Mutating a nanobody against the acetylase RimI

The target was RimI from Bacillota, an enzyme that acetylates ribosomal protein S18. Every structure and outcome described here was computed, so each statement about binding is a prediction with no measurement behind it.

Target sequence, possibly one domain of the protein: MNIRFGEENDYLQLAELKWLHMEEDDMDYNEINLLGVDRQVFISEYVSFLKMNSSYQIFVAEEDGSIISAMFICIIPKLPKPNRKSESIAYLTSVYTRKEYRNKEIGSKLLAFIKDYAIKQKCELLFVWPSDKSVHWYERNGFSNENEIYECGLLGE

Starting nanobody: QVQLVESGGGLVQPGGSLRLSCAASGSTEDLSPMGWYRQAPGEQRESVASMFLSGTTDYADSVKGRFTISRDNAKNTVALQMNSLKPEDTAVYYCHAAALGTRTITEYWGQGTQVTVSS

Backbone model:
Amino acid sequence: MNIRFGEENDYLQLAELKWLHMEEDDMDYNEINLLGVDRQVFISEYVSFLKMNSSYQIFVAEEDGSIISAMFICIIPKLPKPNRKSESIAYLTSVYTRKEYRNKEIGSKLLAFIKDYAIKQKCELLFVWPSDKSVHWYERNGFSNENEIYECGLLGE
Amino acid sequence: QVQLVESGGGLVQPGGSLRLSCAASGSTEDLSPMGWYRQAPGEQRESVASMFLSGTTDYADSVKGRFTISRDNAKNTVALQMNSLKPEDTAVYYCHAAALGTRTITEYWGQGTQVTVSS
């Protein structure tokens, strides 16, 4: 198993993993991520998004040329404060490990690399919106639900 | 560049203890994780223990509760305390470190130190 940054040559596999992730979420949570969506159109648009956008750092675990776990991080710079150097925050998203590779600590190891990367990037915290089934995994990996985020829905829902 | 030098290997009886040490020199500010791998004759190299900057540790199931990894940032060293040693722990132990760059991960390896657990 090899842990590395994701590269452009990975984008097709990453798009395929995102589709697989969405299939699983729809099944597990009765969501509509795939309703009315053409797979090949989504894959093409996702690859194009990654090529056009450098906002996300991509971490992958691979085995024999296959990406078995992937995680995305977006570092958000904060404005400076008096008497302190500015500290960034890191948004963790699109966290997925292939079903057949779960319960082998692969995701936890990949997340440990992400935490260290965020530390070196001067991030003060790493945050995620966890799925219901992943909450305890995040807690075992040092996350806690200790902040009050106020959300304002902007999509009329 | 990073250079890793192991010490502390040797021969020990079953149930005994050894402490391995690894000194890192060079551009050591970027190292995470640091840890230990081992390779027995005819086997693949396997991860034994790792320690991340976050304080996260990772242990192979076969050594949990018997081995403890620690790190001294002032001395740029990582150590492995090996207790309750078994013949199955006989291997060459390699210090390992990864340097997390902006777009690359570079791995460094020590030369290895022999640990032999035998009556």
């Amino acid at each position: 198993m090899n842990i590395r940054f994701g590269e452009e040559n990975d984008y097709l596999q990453l798009a395929e993993l995102k589709w697989l992730h969405m299939e699983e979420d729809d099944m597990d949570y009765n969501e509509i991520n795939l309703l009315g969506v053409d797979r090949q159109v989504f894959i093409s648009e996702y690859v194009s998004f990654l090529k056009m956008n450098s906002s996300y750092q991509i971490f992958v675990a691979e085995e024999d040329g296959s990406i078995i776990s992937a995680m995305f991080i977006c570092i958000i710079p904060k404005l400076p404060k008096p008497n302190r150097k500015s500290e960034s925050i890191a948004y963790l998203t699109s966290v997925y490990t292939r079903k057949e590779y779960r319960n082998k600590e692969i995701g936890s190891k990949l997340l440990a690399f992400i935490k260290d990367y965020a530390i070196k990037q001067k991030c003060e915290l790493l945050f995620v919106w966890p799925s219901d089934k992943s909450v305890h995994w995040y807690e075992r990996n040092g996350f806690s639900n200790e902040n009050e985020i106020y959300e304002c829905g902007l999509l009329g829902e | 560049q990073v250079q890793l030098v192991e010490s502390g290997g040797g021969l020990v009886q079953p149930g005994g203890s050894l402490r391995l040490s690894c000194a890192a020199s060079g551009s050591t500010e970027d190292l995470s994780p640091m840890g230990w791998y081992r390779q027995a004759p005819g086997e693949q190299r396997e991860s034994v223990a790792s320690m991340f900057l976050s304080g996260t540790t990772d242990y192979a199931d076969s050594v949990k509760g018997r081995f403890t990894i620690s790190r001294d940032n002032a001395k740029n060293t990582v150590a492995l305390q090996m207790n309750s040693l078994k013949p199955e722990d006989t291997a060459v132990y390699y210090c390992h470190a990864a340097a997390l760059g902006t777009r690359t991960i570079t791995e460094y390896w020590g030369q290895g130190t022999q640990v032999t657990v035998s009556s």

Residues are numbered sequentially along each chain, without an antibody numbering scheme. The site centred on a target helix exposing K109, A112, F113, K115, D116, Y117, I119 and K120, next to a strand carrying I3, R4 and F5. It offered a hydrophobic patch beside an aspartate and several lysines. In the starting model, the nanobody's CDR1 and CDR2 met the helix, while CDR3 touched both helix and strand. Each variant was made from the best design so far, called the working design, and compared with it.

1. F52Y/A98I/I105Y enlarged three binder side chains. F52 in CDR2 had rested against target A112, F113 and D116. In CDR3, A98 had no steady partner and I105 lay on target I3, F5 and F113. The variant ranked far worse and was dropped. It could not be placed reliably on the target, so no new contacts could be read. The added bulk or hydroxyls may have disturbed the fit around target F113, but no single mutation could be blamed.

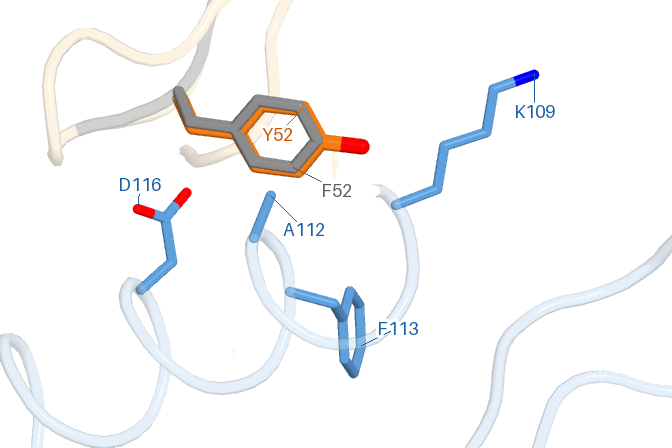
F52Y with target K109, A112, F113 and D116, showing the old side chain in gray, the new one in orange and target residues in blue. Each close-up shows one of several predicted models, with close polar atoms joined by dashes; only those that persist from model to model count as bonds in the text.

2. L53T put a smaller, polar, beta-branched residue into CDR2, where the leucine had leaned on target D116 and made a backbone hydrogen bond to it. The predicted effect was strongly negative, and the starting design was retained. No dependable binding mode emerged. Perhaps, with the loops arranged as they were, threonine could not make up for the leucine's packing.

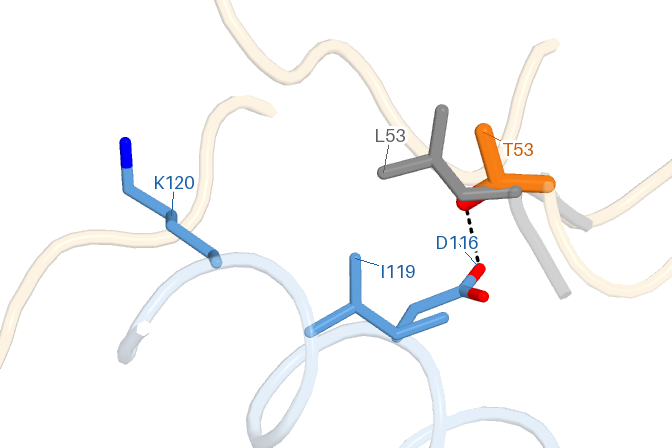
L53T beside target D116, I119 and K120.

3. S32R replaced a CDR1 serine that touched target D116 and hydrogen-bonded to it. This was expected to hurt badly, so the serine stayed. The model left the nanobody's position uncertain. Although arginine can pair with aspartate, it was probably too long to do so from a place where a short hydroxyl group already reached.

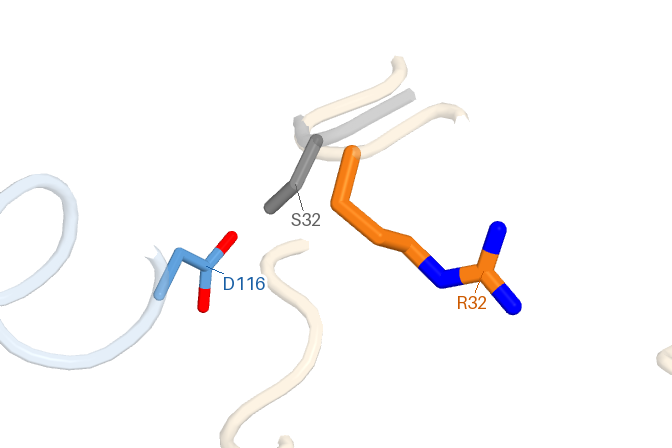
S32R and target D116.

4. S54N exchanged a hydroxyl for a larger amide in CDR2. The serine had sat against target K115, with a backbone hydrogen bond to target D116. The variant ranked worse and was set aside. Its placement was too doubtful to reveal a cause, though asparagine may have been awkward to accommodate in the loop's starting position.

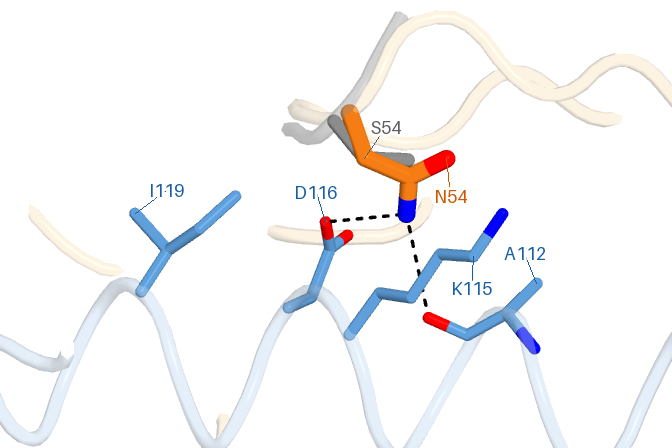
S54N among target A112, K115, D116 and I119.

5. F52M substituted a flexible hydrophobic chain for the CDR2 ring that covered target A112, F113 and D116. The result was expected to be a much weaker binder and was not kept. There was no trustworthy complex to inspect, but the loss suggested that hydrophobicity alone was insufficient and that the flat, rigid ring mattered.

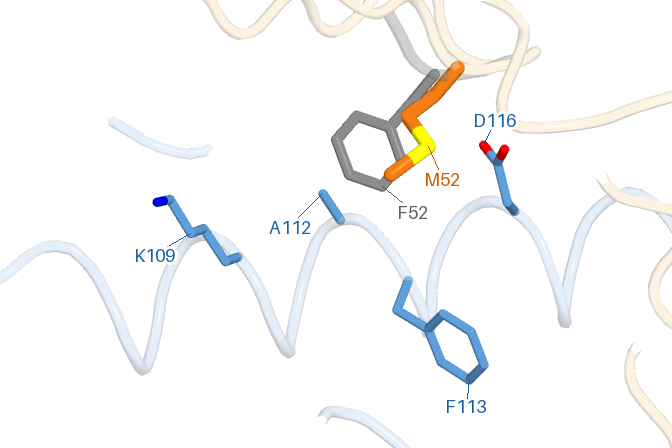
F52M with target K109, A112, F113 and D116.

6. I105V removed one methylene group from the CDR3 residue lying across target I3, F5 and F113. It ranked much worse, leaving the working design unchanged. The prediction no longer settled on a pose. Since valine keeps isoleucine's branching and nonpolar character, reduced reach into the hydrophobic patch was the likeliest explanation.

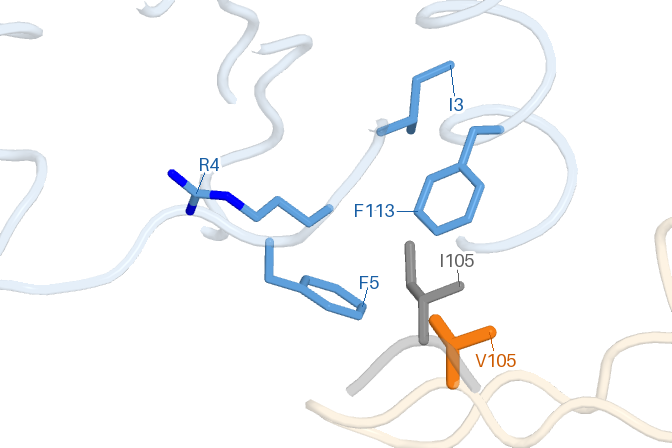
I105V next to target I3, R4, F5 and F113.

7. D58W placed a large aromatic residue in CDR2, where the aspartate had been close to the like-charged target E105. The predicted effect was negative, and D58 was retained. No reliable contacts could be assigned to the tryptophan. Any relief of charge repulsion may have been outweighed by putting a bulky ring in polar surroundings.

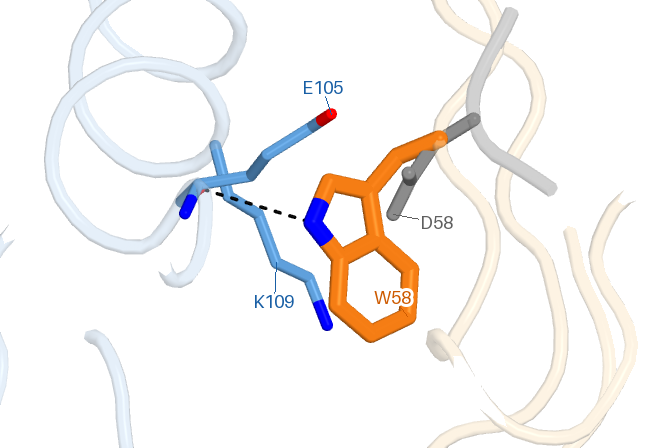
D58W near target E105 and K109.

8. T102R introduced a long, positive side chain at a CDR3 position that had only grazed target F5 and Y117. The mutation was expected to hurt considerably and was discarded. The binding mode became uncertain, a result the threonine's faint contacts did not explain. One possibility was that positive charge was unwelcome near the target's lysine-rich helix.

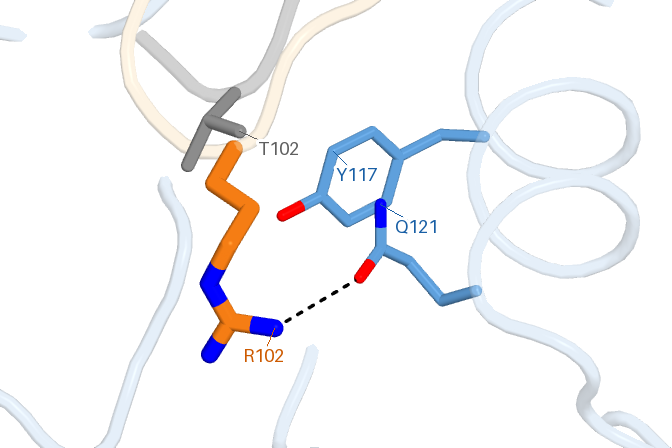
T102R with target Y117 and Q121.

9. F52I offered a branched aliphatic side chain in place of the CDR2 phenylalanine on target A112, F113 and D116. This variant ranked far below the working design and went no further. It had no convincing placement on the target. As with methionine, a nonpolar residue of a different shape apparently could not stand in for the ring.

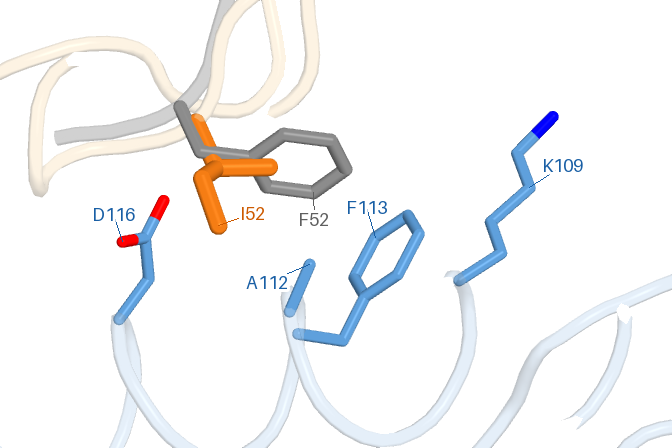
F52I laid onto the earlier design's pose, with target K109, A112, F113 and D116.

10. F52S cut the same side chain, the partner of target A112, F113 and D116, down to a small polar group. A much weaker binder was expected, and F52 stayed. The pose was unresolved, presumably because most of the packing surface had gone. Together, the single substitutions here pointed to a specific preference for phenylalanine.

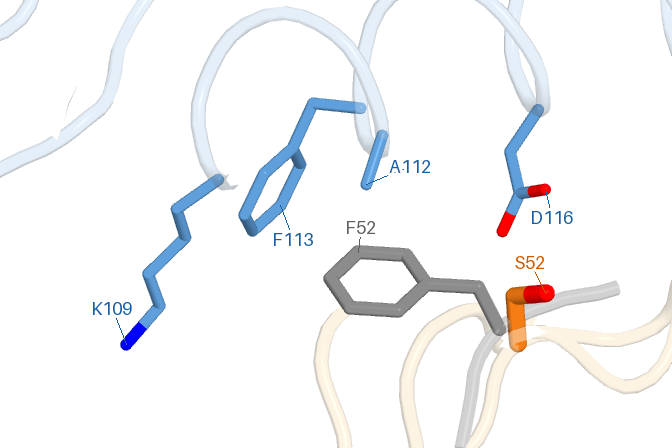
F52S superimposed on the earlier design's pose, beside target K109, A112, F113 and D116.

11. P33V changed the CDR1 proline that rested on target F113. The variant ranked far better and became the working design. Valine touched the same F113, so a new partner did not account for the gain. Replacing proline frees the backbone and restores an amide NH, and this may have let the loop sit more comfortably while keeping a compact hydrophobic side chain.

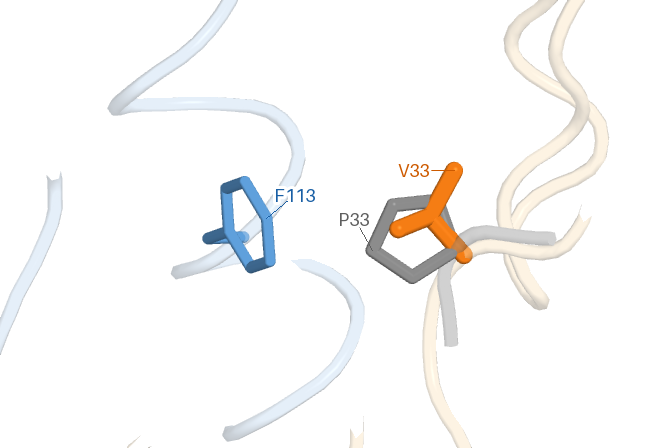
P33V against target F113.

12. L53T/S54N/A98F altered CDR2 and CDR3 together. In the working design, L53 touched target D116, I119 and K120, S54 touched target K115, and both made backbone hydrogen bonds to D116. Binder A98 now lay against target F113. The predicted effect was strongly positive, and all three mutations were carried forward. The nanobody shifted on the target. T53 kept the backbone bond and packing with D116 and added another hydrogen bond to it, N54 met target I119, and F98 spanned target I3, K109 and F113. Binder V33 left F113 to lie against D116 and form a backbone hydrogen bond with it. Binder F52 also left F113 and gained target K115, while binder S32 lost its packing on D116 but kept its hydrogen bond. Plausibly, the new ring took over the hydrophobic patch as CDR1 and CDR2 closed around the aspartate. L53T and S54N had each ranked worse alone in the starting design, so their effects may have depended on V33, F98 or the new pose. The credit could not be divided.

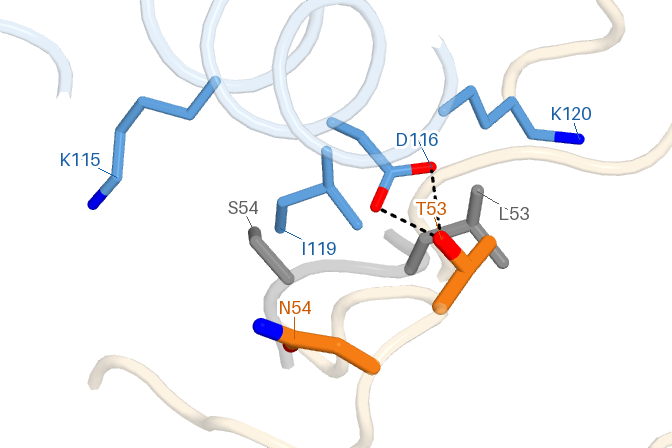
L53T and S54N with target K115, D116, I119 and K120.

13. F52Y/T53L/L100V added a hydroxyl to the ring contacting target A112, K115, D116 and I119, and reverted the threonine bonded to D116. It also shortened the CDR3 leucine on target F5, F113 and Y117. The combination was expected to hurt severely and was rejected. No credible pose remained. A lost hydrogen bond, crowding at the ring's tip and poorer coverage of the aromatic patch were all possible contributors.

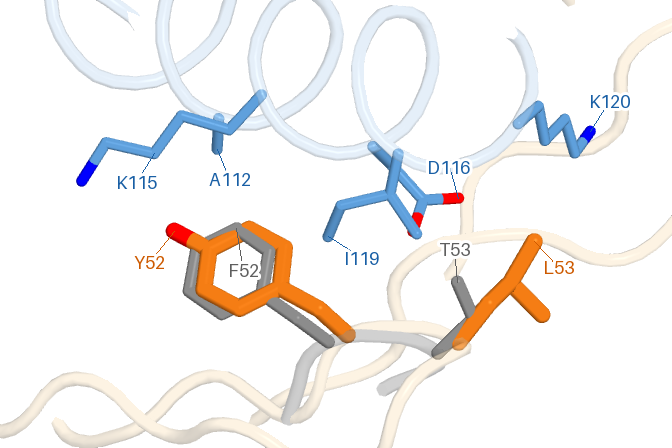
F52Y and T53L alongside target A112, K115, D116, I119 and K120.

14. F98L/L100N/E107R changed three CDR3 residues. F98 had contacted target I3, K109 and F113, L100 had covered target F5, F113 and Y117, and E107 had formed a salt bridge with target K109. The variant ranked far worse, so the working design stood. Its contacts could not be established. It probably suffered from thinner hydrophobic packing, from a positive charge facing the lysine, or from both.

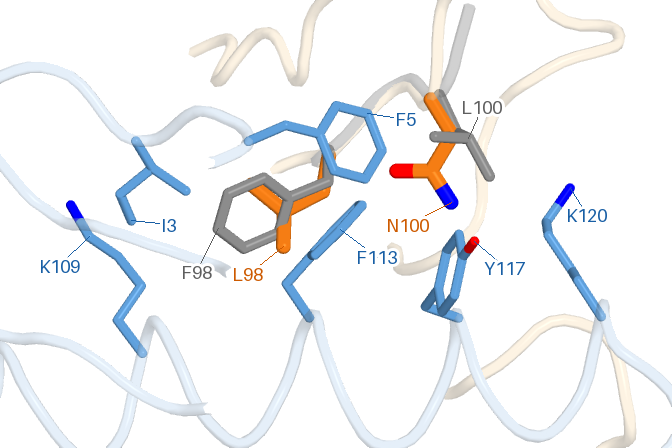
L100N and F98L laid onto the earlier design's pose, with target I3, F5, K109, F113, Y117 and K120.

15. T56N/G101T/T102D changed one CDR2 and two CDR3 residues, none of which had a steady target contact in the working design. This variant was expected to be a stronger binder and became the new working design. The new residues also lacked steady contacts, and the only addition was binder T53 touching target K120. Direct contacts therefore explained little. Replacing glycine might have stiffened CDR3, and aspartate might have suited the nearby lysines, consistent with the earlier result for T102R, but neither change was tested alone.

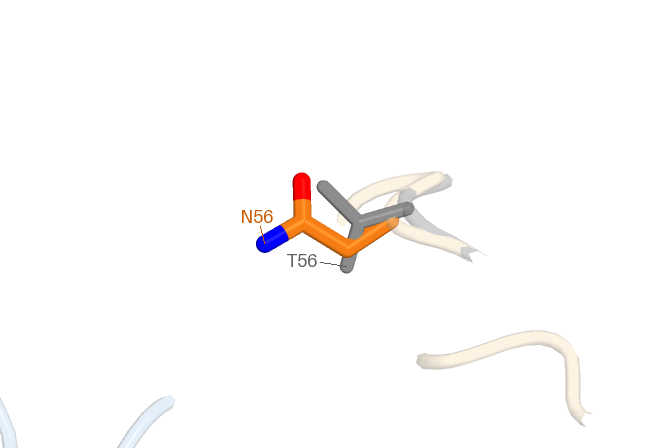
T56N, with no target residue near enough to be drawn.

16. V33H/D58S/I105L involved all three loops. V33 had lain against target D116 and made a backbone hydrogen bond to it, D58 by now formed a salt bridge with target K115, and I105 covered target I3, R4, F5 and F113. The predicted effect was large and negative, and none of the mutations was kept. The nanobody could not be positioned with confidence. Histidine may have crowded the target aspartate, serine could not supply the salt bridge, and leucine may have fitted the strand less well, though their shares of the loss were unknown.

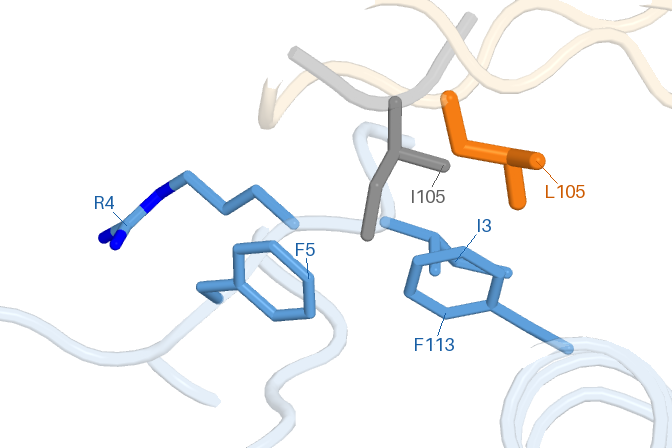
I105L with target I3, R4, F5 and F113.

17. S32Y put a large phenolic side chain in place of the CDR1 serine hydrogen-bonded to target D116. It ranked much worse, and the serine was retained. The pose shifted, the tyrosine found no steady partner, and binder L100 lost its contact with target F113. Taken with S32R, this suggested that the position needed a small hydrogen-bond donor, and that bulk here could disturb packing as far away as CDR3.

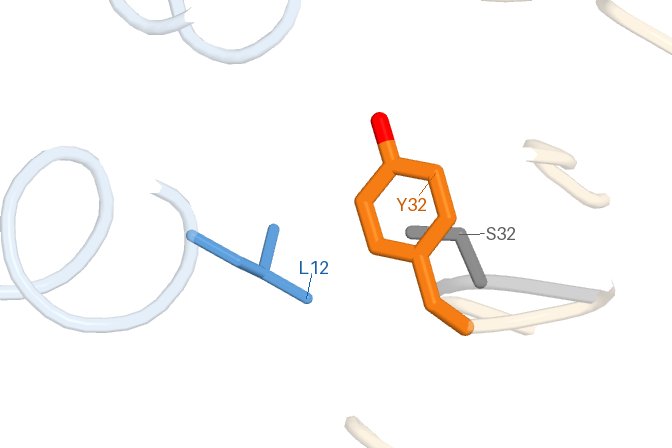
S32Y with target L12, the old binder laid onto the new pose.

18. V33P/T53L/F98N restored two starting residues and put an amide in CDR3. V33 and T53 had both hydrogen-bonded to target D116, T53 had also touched target K120, and F98 had rested on target I3, K109 and F113. The variant was expected to be a far weaker binder and was not adopted. No well-defined complex was predicted. Proline lacks a backbone NH, leucine lacks a hydroxyl and asparagine offers little nonpolar surface, so both the polar and hydrophobic parts of the interface probably suffered.

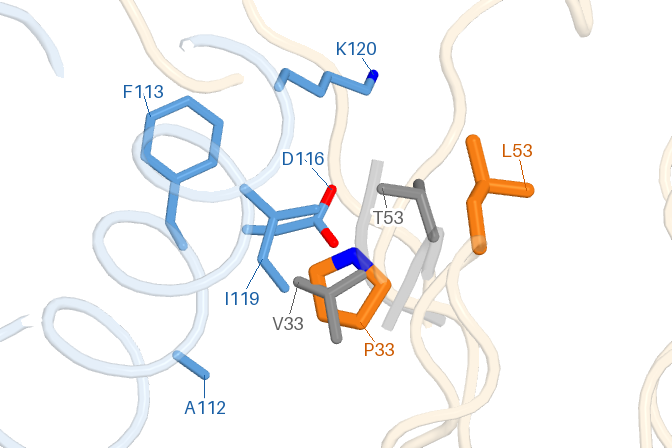
T53L and V33P laid onto the earlier design's pose, with target A112, F113, D116, I119 and K120.

The best design overall was variant 15, carrying P33V/L53T/S54N/T56N/A98F/G101T/T102D. It ranked far better than the starting nanobody, and its interface was predicted with confidence.

Final sequence: QVQLVESGGGLVQPGGSLRLSCAASGSTEDLSVMGWYRQAPGEQRESVASMFTNGNTDYADSVKGRFTISRDNAKNTVALQMNSLKPEDTAVYYCHAFALTDRTITEYWGQGTQVTVSS

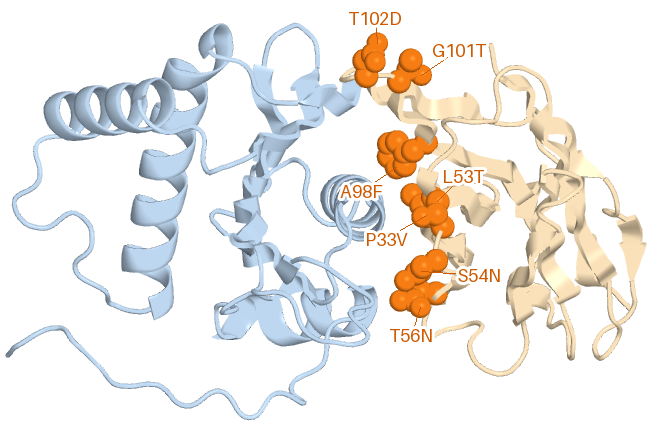
The whole final complex, with the target in pale blue, the binder in pale orange and side chains that differ from the start as orange spheres.

The predictions favored a binder that surrounded target D116 with compact hydrogen-bond donors: serine at 32, valine with its free backbone NH at 33, and threonine at 53. Beside them, binder F52 lay along the helix and N54 touched target I119. T53 and N54 belonged to a favorable design only in the company of V33 and F98, so these residues are best treated as a set.

On the hydrophobic patch of target I3, F5, F113 and Y117, the models favored substantial nonpolar side chains from CDR3, namely F98, L100 and I105. At the edges, binder D58 and E107 supplied negative partners for target K115 and K109, although the value of these salt bridges was never isolated. The predictions argued most directly against bulky residues at binder position 32, proline at 33, replacing F52, tryptophan at 58, arginine at 102 and shortening I105. With less certainty, because other mutations came along, they also argued against smaller or polar residues at 98 and 100.